Researcher: The target is UPF0235 protein AFULGI_00023410 from Archaeoglobus, and the binder is a nanobody, numbered sequentially rather than by an antibody scheme.

Target: MAKVEDAVREAKDGALISVHVSPGSKEVSFSYDEWRRAVEVRIRSPAKEGKANRELLGIFRQIFGEVELVSGEKSRSKVLKVKGSKEEAVEKLRGLIEGR

Starting nanobody: EVQLVESGGGLVQPGGSLRLSCAASGFTFSLYFMSWVRQAPGKGLEWIGRIGLAGRTKYNPSLKSLVTISRDNSKNTLYLQMNSLRAEDTATYYCARASIADILNSSNELEALDYWGQGTTVTVSS

Folding the sequences together gives this model.
């Protein structure tokens, strides 16, 4: 089913997660975008760059603790670095996507 | 089947401390936010606080100085440490869980909770 593993790469001190952000939604939700090989994250904040980034990072901090925006500051396609192994990140993301 | 079983309640003197435990089973504990809620006799529910997947806590501001929430995912157990207990802390204490989606989308902390234990009673009395 979801190949969320393909959105996650092992890194030296954590894991890198490819994310595609959809702003302006009524609710926060998670899905997998097979085309982009990225986790699709719907958020409430408008498309204004700073607000969307703050909400996204806040959400990921609740899930993973320490989170860093590695790339995509001005793009909907982003890479986030989180603490923990690739396997841990995949487990949490799969739970989010399948438990929505 | 989902189970949440609180323990550690009992009689304690004012100024004392108590640690409550909540044993979880029937679900993947590490993927859920966990909360403590209490209900004093004849009163409504009062949210105490919660702990997230990465261990980050959030507390009811009126109780923050009195309580500490922790979790041990290897034991599927949630804890509530209470200190400097007062007579008004007499209540039934409940452990409850919330999915990540419910936490992110709910308008208040009680609304997010989807399963509750049966509670353990704490009595603070001389």
């Amino acid at each position: 089913m979801a190949k969320v593993e393909d959105a996650v790469r092992e890194a030296k001190d954590g894991a890198l997660i490819s994310v595609h952000v959809s702003p302006g939604s009524k609710e926060v939700s998670f899905s997998y975008d097979e085309w982009r090989r990225a986790v699709e994250v719907r958020i409430r904040s408008p498309a204004k760059e700073g607000k969307a980034n703050r909400e996204l990072l806040g959400i990921f901090r609740q899930i993973f603790g320490e989170v860093e925006l590695v790339s995509g500051e001005k793009s909907r396609s982003k890479v986030l670095k989180v603490k923990g192994s690739k396997e841990e990140a995949v487990e949490k993301l799969r739970g989010l996507i399948e438990g929505r | 089947e989902v189970q949440l079983v609180e323990s550690g309640g009992g009689l304690v003197q004012p100024g004392g401390s108590l640690r409550l435990s909540c044993a979880a089973s029937g679900f993947t504990f590490s993927l859920y936010f966990m909360s403590w809620v209490r209900q004093a006799p004849g009163k409504g529910l009062e949210w105490i606080g919660r702990i997230g997947l990465a261990g980050r806590t959030k507390y009811n501001p009126s109780l923050k100085s009195l309580v500490t929430i922790s979790r041990d995912n290897s034991k599927n157990t949630l804890y509530l440490q209470m200190n400097s207990l007062r007579a008004e802390d007499t209540a039934t204490y409940y452990c409850a869980r919330a999915s990540i989606a419910d936490i992110l989308n709910s308008s208040n902390e009680l609304e997010a909770l989807d399963y509750w234990g049966q509670g353990t009673t704490v009595t603070v009395s001389s």

What is the site like?

Modeller: The target offers hydrophobic side chains, including Val28, Phe30, Ile59, Ile63 and Leu96, among polar ones such as Arg44, Gln62, Lys92 and Arg100. All structures and binding effects here are computed predictions, not experimental findings. Each candidate is compared with the parent sequence, the best design so far, which changes only when a candidate improves on it.

Researcher: Is predicted binding preserved with the binder replacements L31M and D102S?

Modeller: Preserved and improved, so both are kept. In CDR1, Leu31 rests against target Lys92, while the longer Met31 also reaches target Glu91. Position 102 in CDR3 has no steady contact before or after. The extra reach may help, but the two effects cannot be separated.

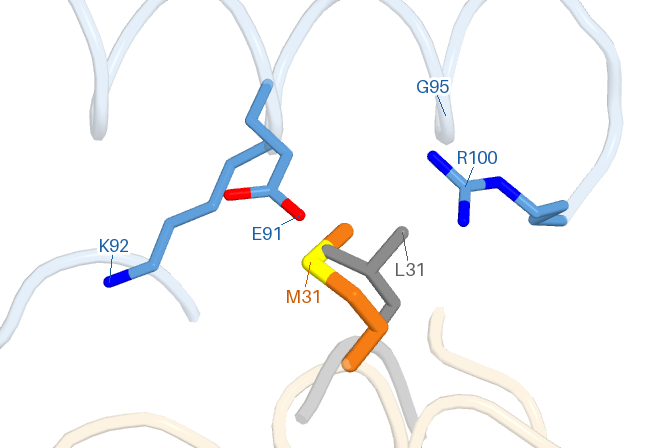
L31M is shown with the old side chain gray, the new one orange, and target Glu91 and Lys92 blue. Each close-up shows one of several predicted models, with close polar atoms joined by dashes; the discussion ignores those that don't recur across predictions.

Researcher: Do M31L and A54N disrupt association?

Modeller: Yes, predicted association is severely disrupted. Leu31 gives up target Glu91. In CDR2, Asn54 keeps alanine's contact with target Phe64 and adds a hydrogen bond to the target's Arg61 backbone. These contacts hardly explain so large a drop.

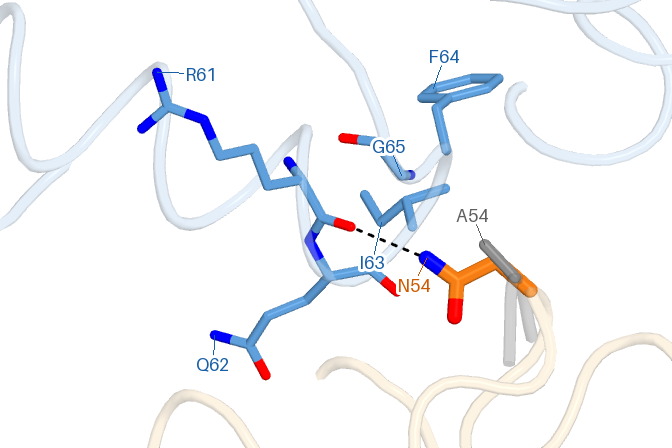
A54N is shown beside target Arg61 and Phe64.

Researcher: Would M31L with A54F be a gain or a loss?

Modeller: A large predicted loss. The parent sequence touches target Glu91, Lys92 and Phe64 through these positions, but this candidate cannot be placed reliably. The rigid ring may fit poorly at 54, though losing methionine could also matter.

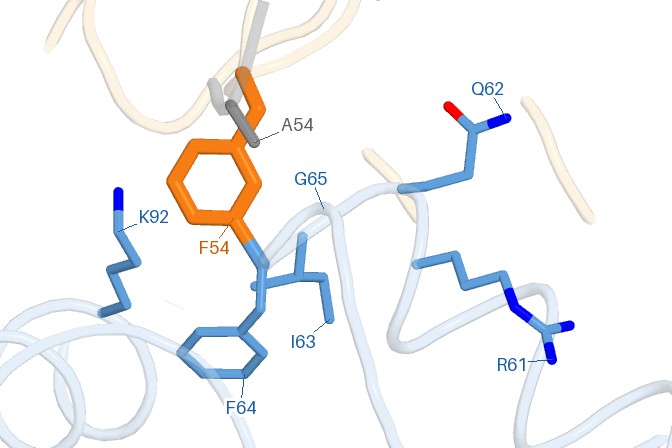
A54F is shown near target Arg61, Phe64 and Lys92.

Researcher: How do A54N and A101L alter recognition of the target?

Modeller: Predicted recognition improves, and both join the parent sequence. In CDR3, Ala101 only grazes target Arg100, whereas Leu101 lies against target Phe30, Leu96, Gly99 and Arg100, with a hydrogen bond between its backbone and Arg100's. Asn54 adds target Gly65 to its Phe64 contact. Leucine plausibly fills a hydrophobic patch that alanine cannot reach, although neither replacement appears alone.

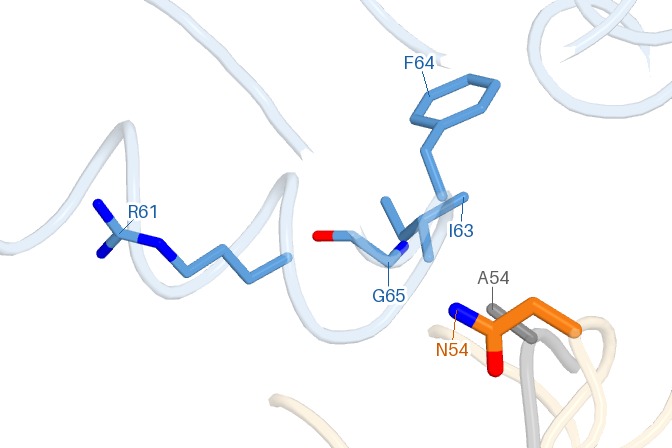
A54N is shown with target Phe64 and Gly65.

Researcher: Relative to that parent sequence, would M31R and L104W be expected to raise or lower binding?

Modeller: Lower it sharply, most likely. Binder Leu104 in CDR3 nestles against target Val28, Ile59 and Gln62, and the candidate has no dependable pose. Tryptophan may be too large there, and Arg31 may be repelled by target Lys92.

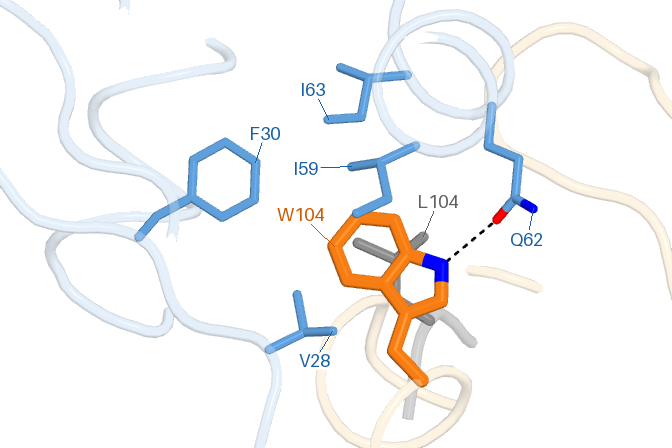
L104W is shown among target Val28, Ile59 and Gln62.

Researcher: Is binding preserved with L101F and L104Q?

Modeller: No, it is predicted to fall. Phe101 shifts toward target Val28 and Ser29, leaving Gly99 and Arg100. Gln104 hydrogen-bonds to target Gln62 but loses the backbone bond to target Arg44, which binder Asn105 also releases. The new contacts apparently fail to repay those lost.

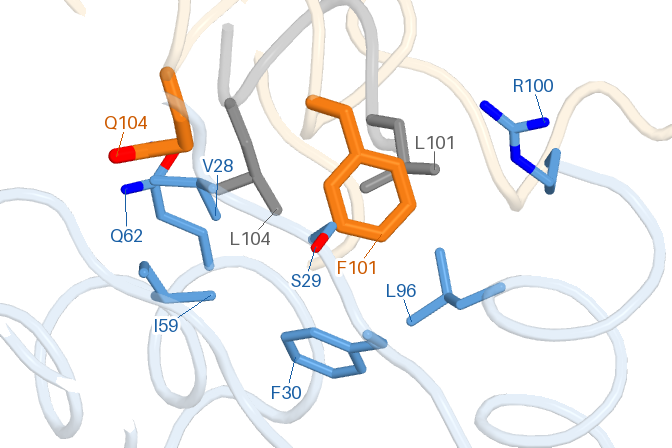
L101F and L104Q are shown with target Val28, Phe30 and Gln62.

Researcher: Do L101G and N105S disrupt association?

Modeller: Yes, badly, in the prediction, and no reliable arrangement emerges. Glycine removes the leucine side chain covering target Phe30 and Leu96. Serine may be too short to reproduce the hydrogen bonds from CDR3's Asn105 to target Arg44 and the Val28 backbone.

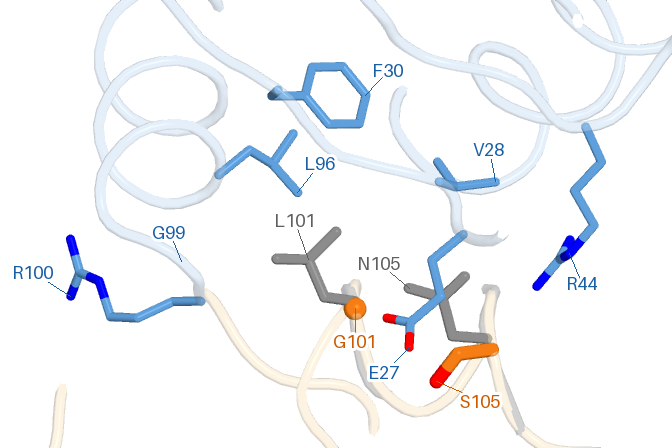
L101G and N105S are overlaid on the parent's pose, near target Val28, Phe30 and Arg44.

Researcher: Would N54G with L101A be a gain or a loss?

Modeller: A large computed loss. Gly54 leaves target Phe64 and Gly65, and Ala101 holds no steady contact, so both smaller residues surrender packing. Binder Arg56 also comes against target Arg61, where the like charges may repel.

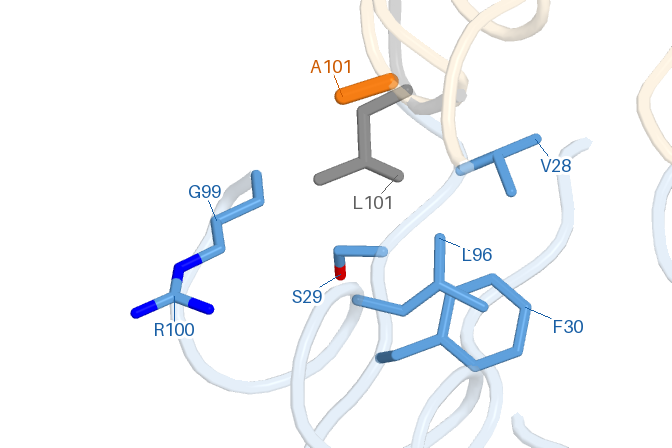
L101A is shown facing target Phe30, Leu96 and Arg100.

Researcher: How do L101Q and N105M alter recognition?

Modeller: Modelled recognition worsens greatly, leaving the new contacts uncertain. The chemistry looks mismatched at both positions: glutamine brings a polar amide to a hydrophobic patch, while methionine lacks the amide that Asn105 uses for hydrogen bonding.

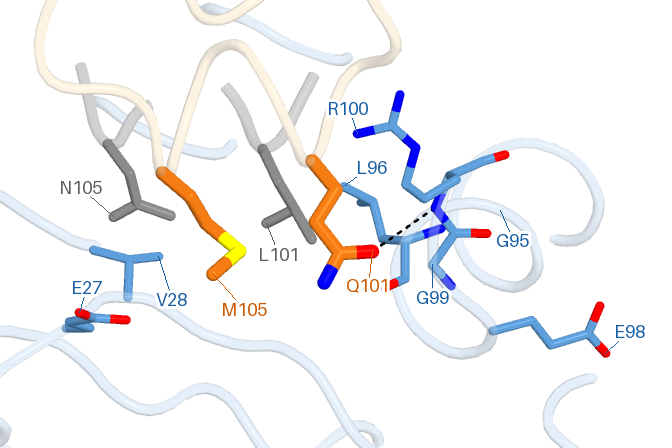
L101Q and N105M are shown with target Glu27, Val28 and Leu96.

Researcher: Would N54D and A98S be expected to raise or lower binding?

Modeller: Neither; it would likely stay about the same, so the parent sequence stands. Asp54 loosens its contact with target Phe64 and Gly65, while binder Arg56 picks up Gly65, perhaps compensating. CDR3 position 98 has no steady contact either way.

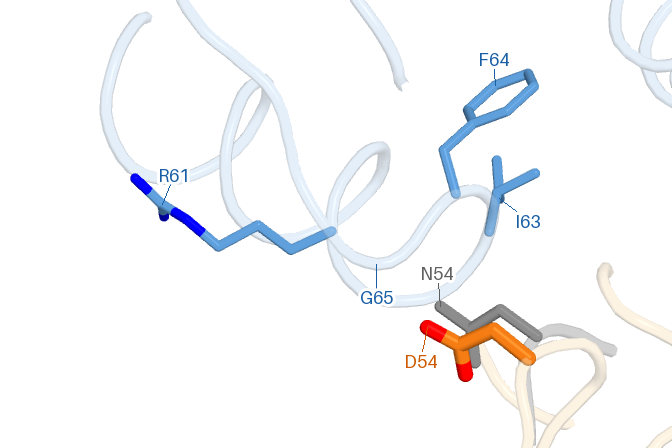
N54D is shown beside target Phe64 and Gly65.

Researcher: Is binding preserved with F33Y and L101Q?

Modeller: No, predicted binding is much reduced, with no trustworthy pose. Tyrosine adds a hydroxyl to the CDR1 ring that meets target Gln62. Glutamine again displaces hydrophobic Leu101, a recurring suspect, though tyrosine may contribute.

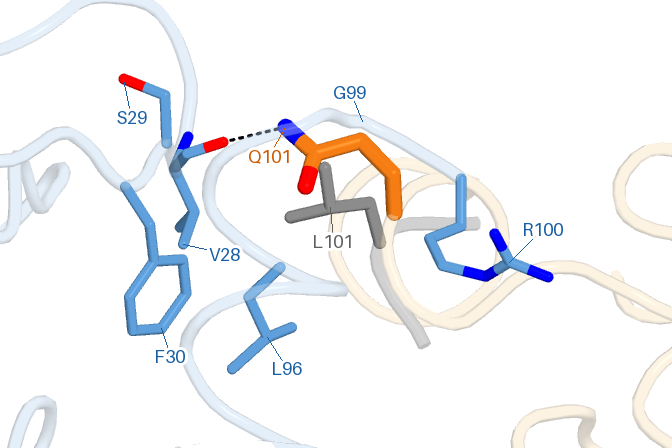
L101Q is shown near target Phe30 and Leu96.

Researcher: Do L101A and N105S disrupt association?

Modeller: Yes, severe disruption is predicted, and the binder's placement is unresolved. Shortening both side chains probably sacrifices packing around target Phe30 and Leu96 along with hydrogen bonds at target Val28 and Arg44.

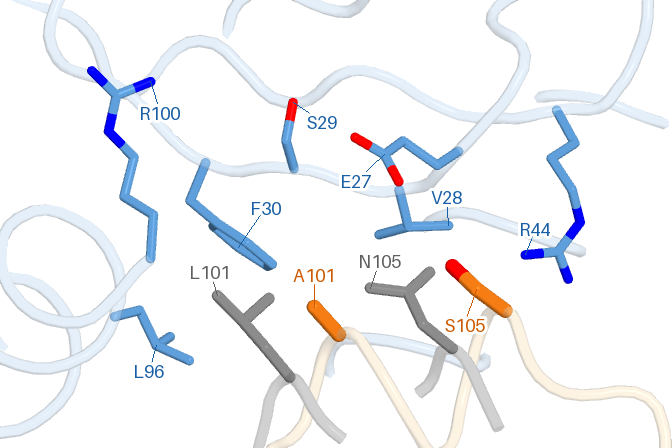
L101A and N105S are shown with target Val28, Phe30 and Arg44.

Researcher: Would Y32D with L101Y be a gain or a loss?

Modeller: A predicted loss. Tyr101 trades leucine's broad packing for a hydrogen bond to target Glu27, seemingly a poor exchange. In CDR1, Asp32 loses tyrosine's faint contact with target Arg100.

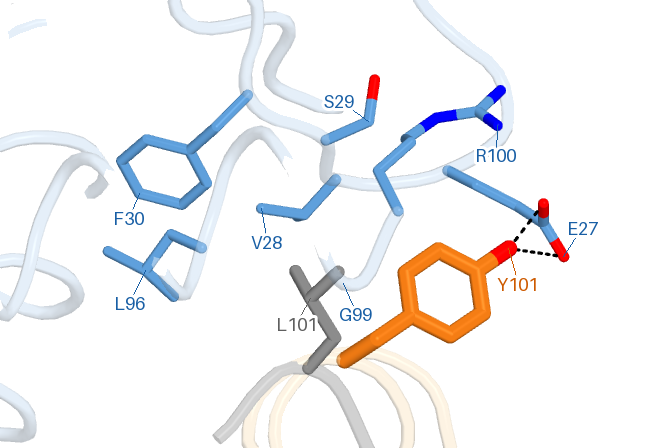
L101Y is shown with target Glu27, Phe30 and Leu96.

Researcher: How do F33H and R50L alter recognition?

Modeller: Computed recognition worsens. Binder Phe33 leans on target Gln62, which the smaller, more polar histidine only brushes. In CDR2, Leu50 loses arginine's slight contact with the same residue. Poorer coverage of that glutamine may be the cause.

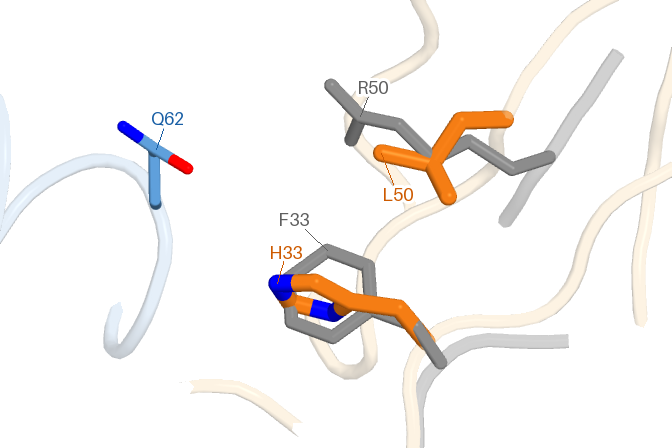
F33H and R50L are shown beside target Gln62.

Researcher: Would S99D and L104E be expected to raise or lower binding?

Modeller: Lower it greatly, most likely, and no credible pose is found. CDR3's Ser99 skims target Arg100, so aspartate might seem complementary. However, Glu104 would put a charge against hydrophobic target Val28 and Ile59, where shedding its surrounding water could be costly.

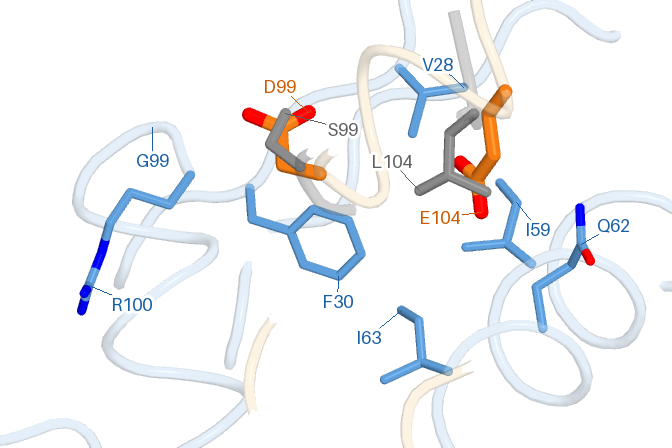
S99D and L104E are overlaid on the parent's pose, near target Val28, Ile59 and Arg100.

Researcher: Is binding preserved with N54R and L104F?

Modeller: No, it is predicted to weaken. Phe104 retains leucine's partners, and Arg54 retains asparagine's while adding a hydrogen bond to the target's Arg61 backbone. The contacts do not explain this decline.

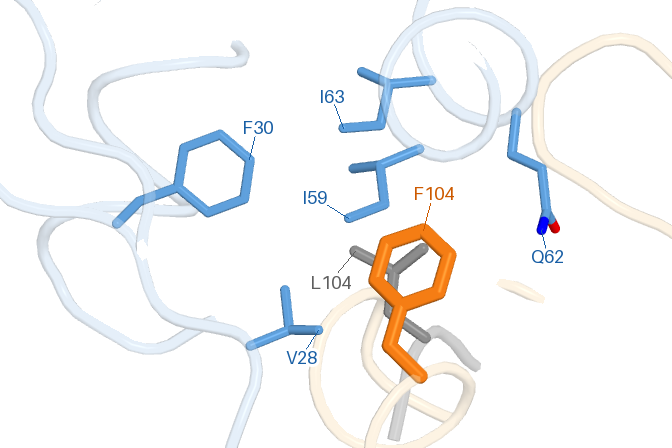
L104F is shown among target Val28, Ile59 and Gln62.

Researcher: Do M31I and I100Q disrupt association?

Modeller: No, predicted association is promoted, and both are kept. Ile31 preserves contact with target Glu91 and Lys92. In CDR3, Gln100 retains isoleucine's packing against target Ile63 and Leu96 and its backbone bond to target Arg100. It also lies against that arginine and hydrogen-bonds to the target's Lys92 backbone. Adding a polar bond without losing packing may explain the gain, though Ile31 could share the credit.

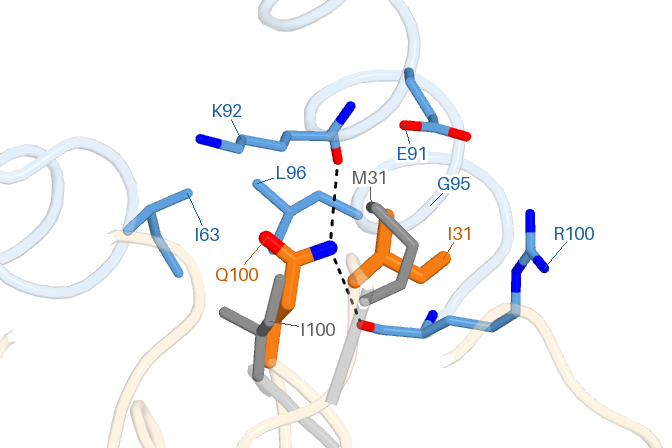
I100Q and M31I are shown with target Ile63, Glu91, Lys92 and Leu96.

Researcher: Would R56W with Q100Y be a gain or a loss?

Modeller: A large predicted loss. Tyr100 turns toward target Ile59 and Gln62, bonding to the Ile59 backbone but abandoning target Lys92, Leu96 and Arg100. In CDR2, Trp56 meets target Gln62, whereas arginine grazes target Arg61. Binder Ile31, Phe33 and Leu53 also lose contacts, suggesting that the bulky rings unsettle the wider interface.

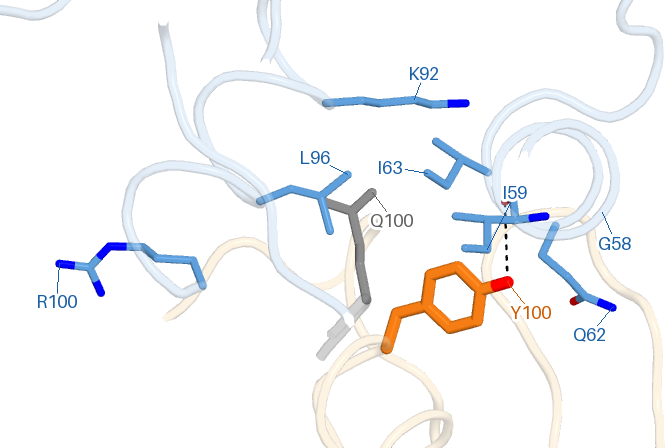
Q100Y is shown with target Ile59, Gln62, Ile63 and Lys92.

Researcher: Which design is best overall?

Modeller: The one carrying L31I, A54N, I100Q, A101L and D102S. It is predicted to bind far better than the start, with a confidently modelled interface.

Final nanobody: EVQLVESGGGLVQPGGSLRLSCAASGFTFSIYFMSWVRQAPGKGLEWIGRIGLNGRTKYNPSLKSLVTISRDNSKNTLYLQMNSLRAEDTATYYCARASQLSILNSSNELEALDYWGQGTTVTVSS

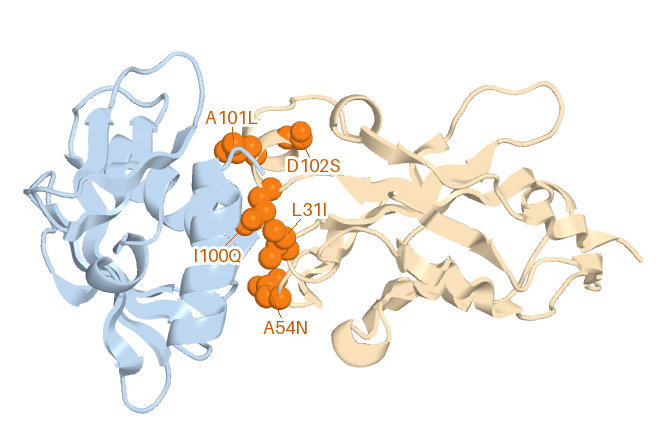
The final complex is shown with the target pale blue, the binder pale orange, and side chains that differ from the start as orange spheres.

Researcher: What does this target want from a binder?

Modeller: The predictions favor an interface carried by CDR3, though paired replacements make each preference an inference. Leucine suits binder position 101, against target Phe30 and Leu96, and binder position 104, against target Val28 and Ile59. Amides suit binder positions 100 and 105, where they both pack and hydrogen-bond to the target's backbone. In support, the binder does well with isoleucine or methionine at 31, phenylalanine at 33, and asparagine or perhaps aspartate at 54.

The predictions disfavor shrinking Leu101, putting polar or aromatic side chains at 101 or 104, and removing Asn105's amide. A new hydrogen bond seems a poor bargain when it costs established packing.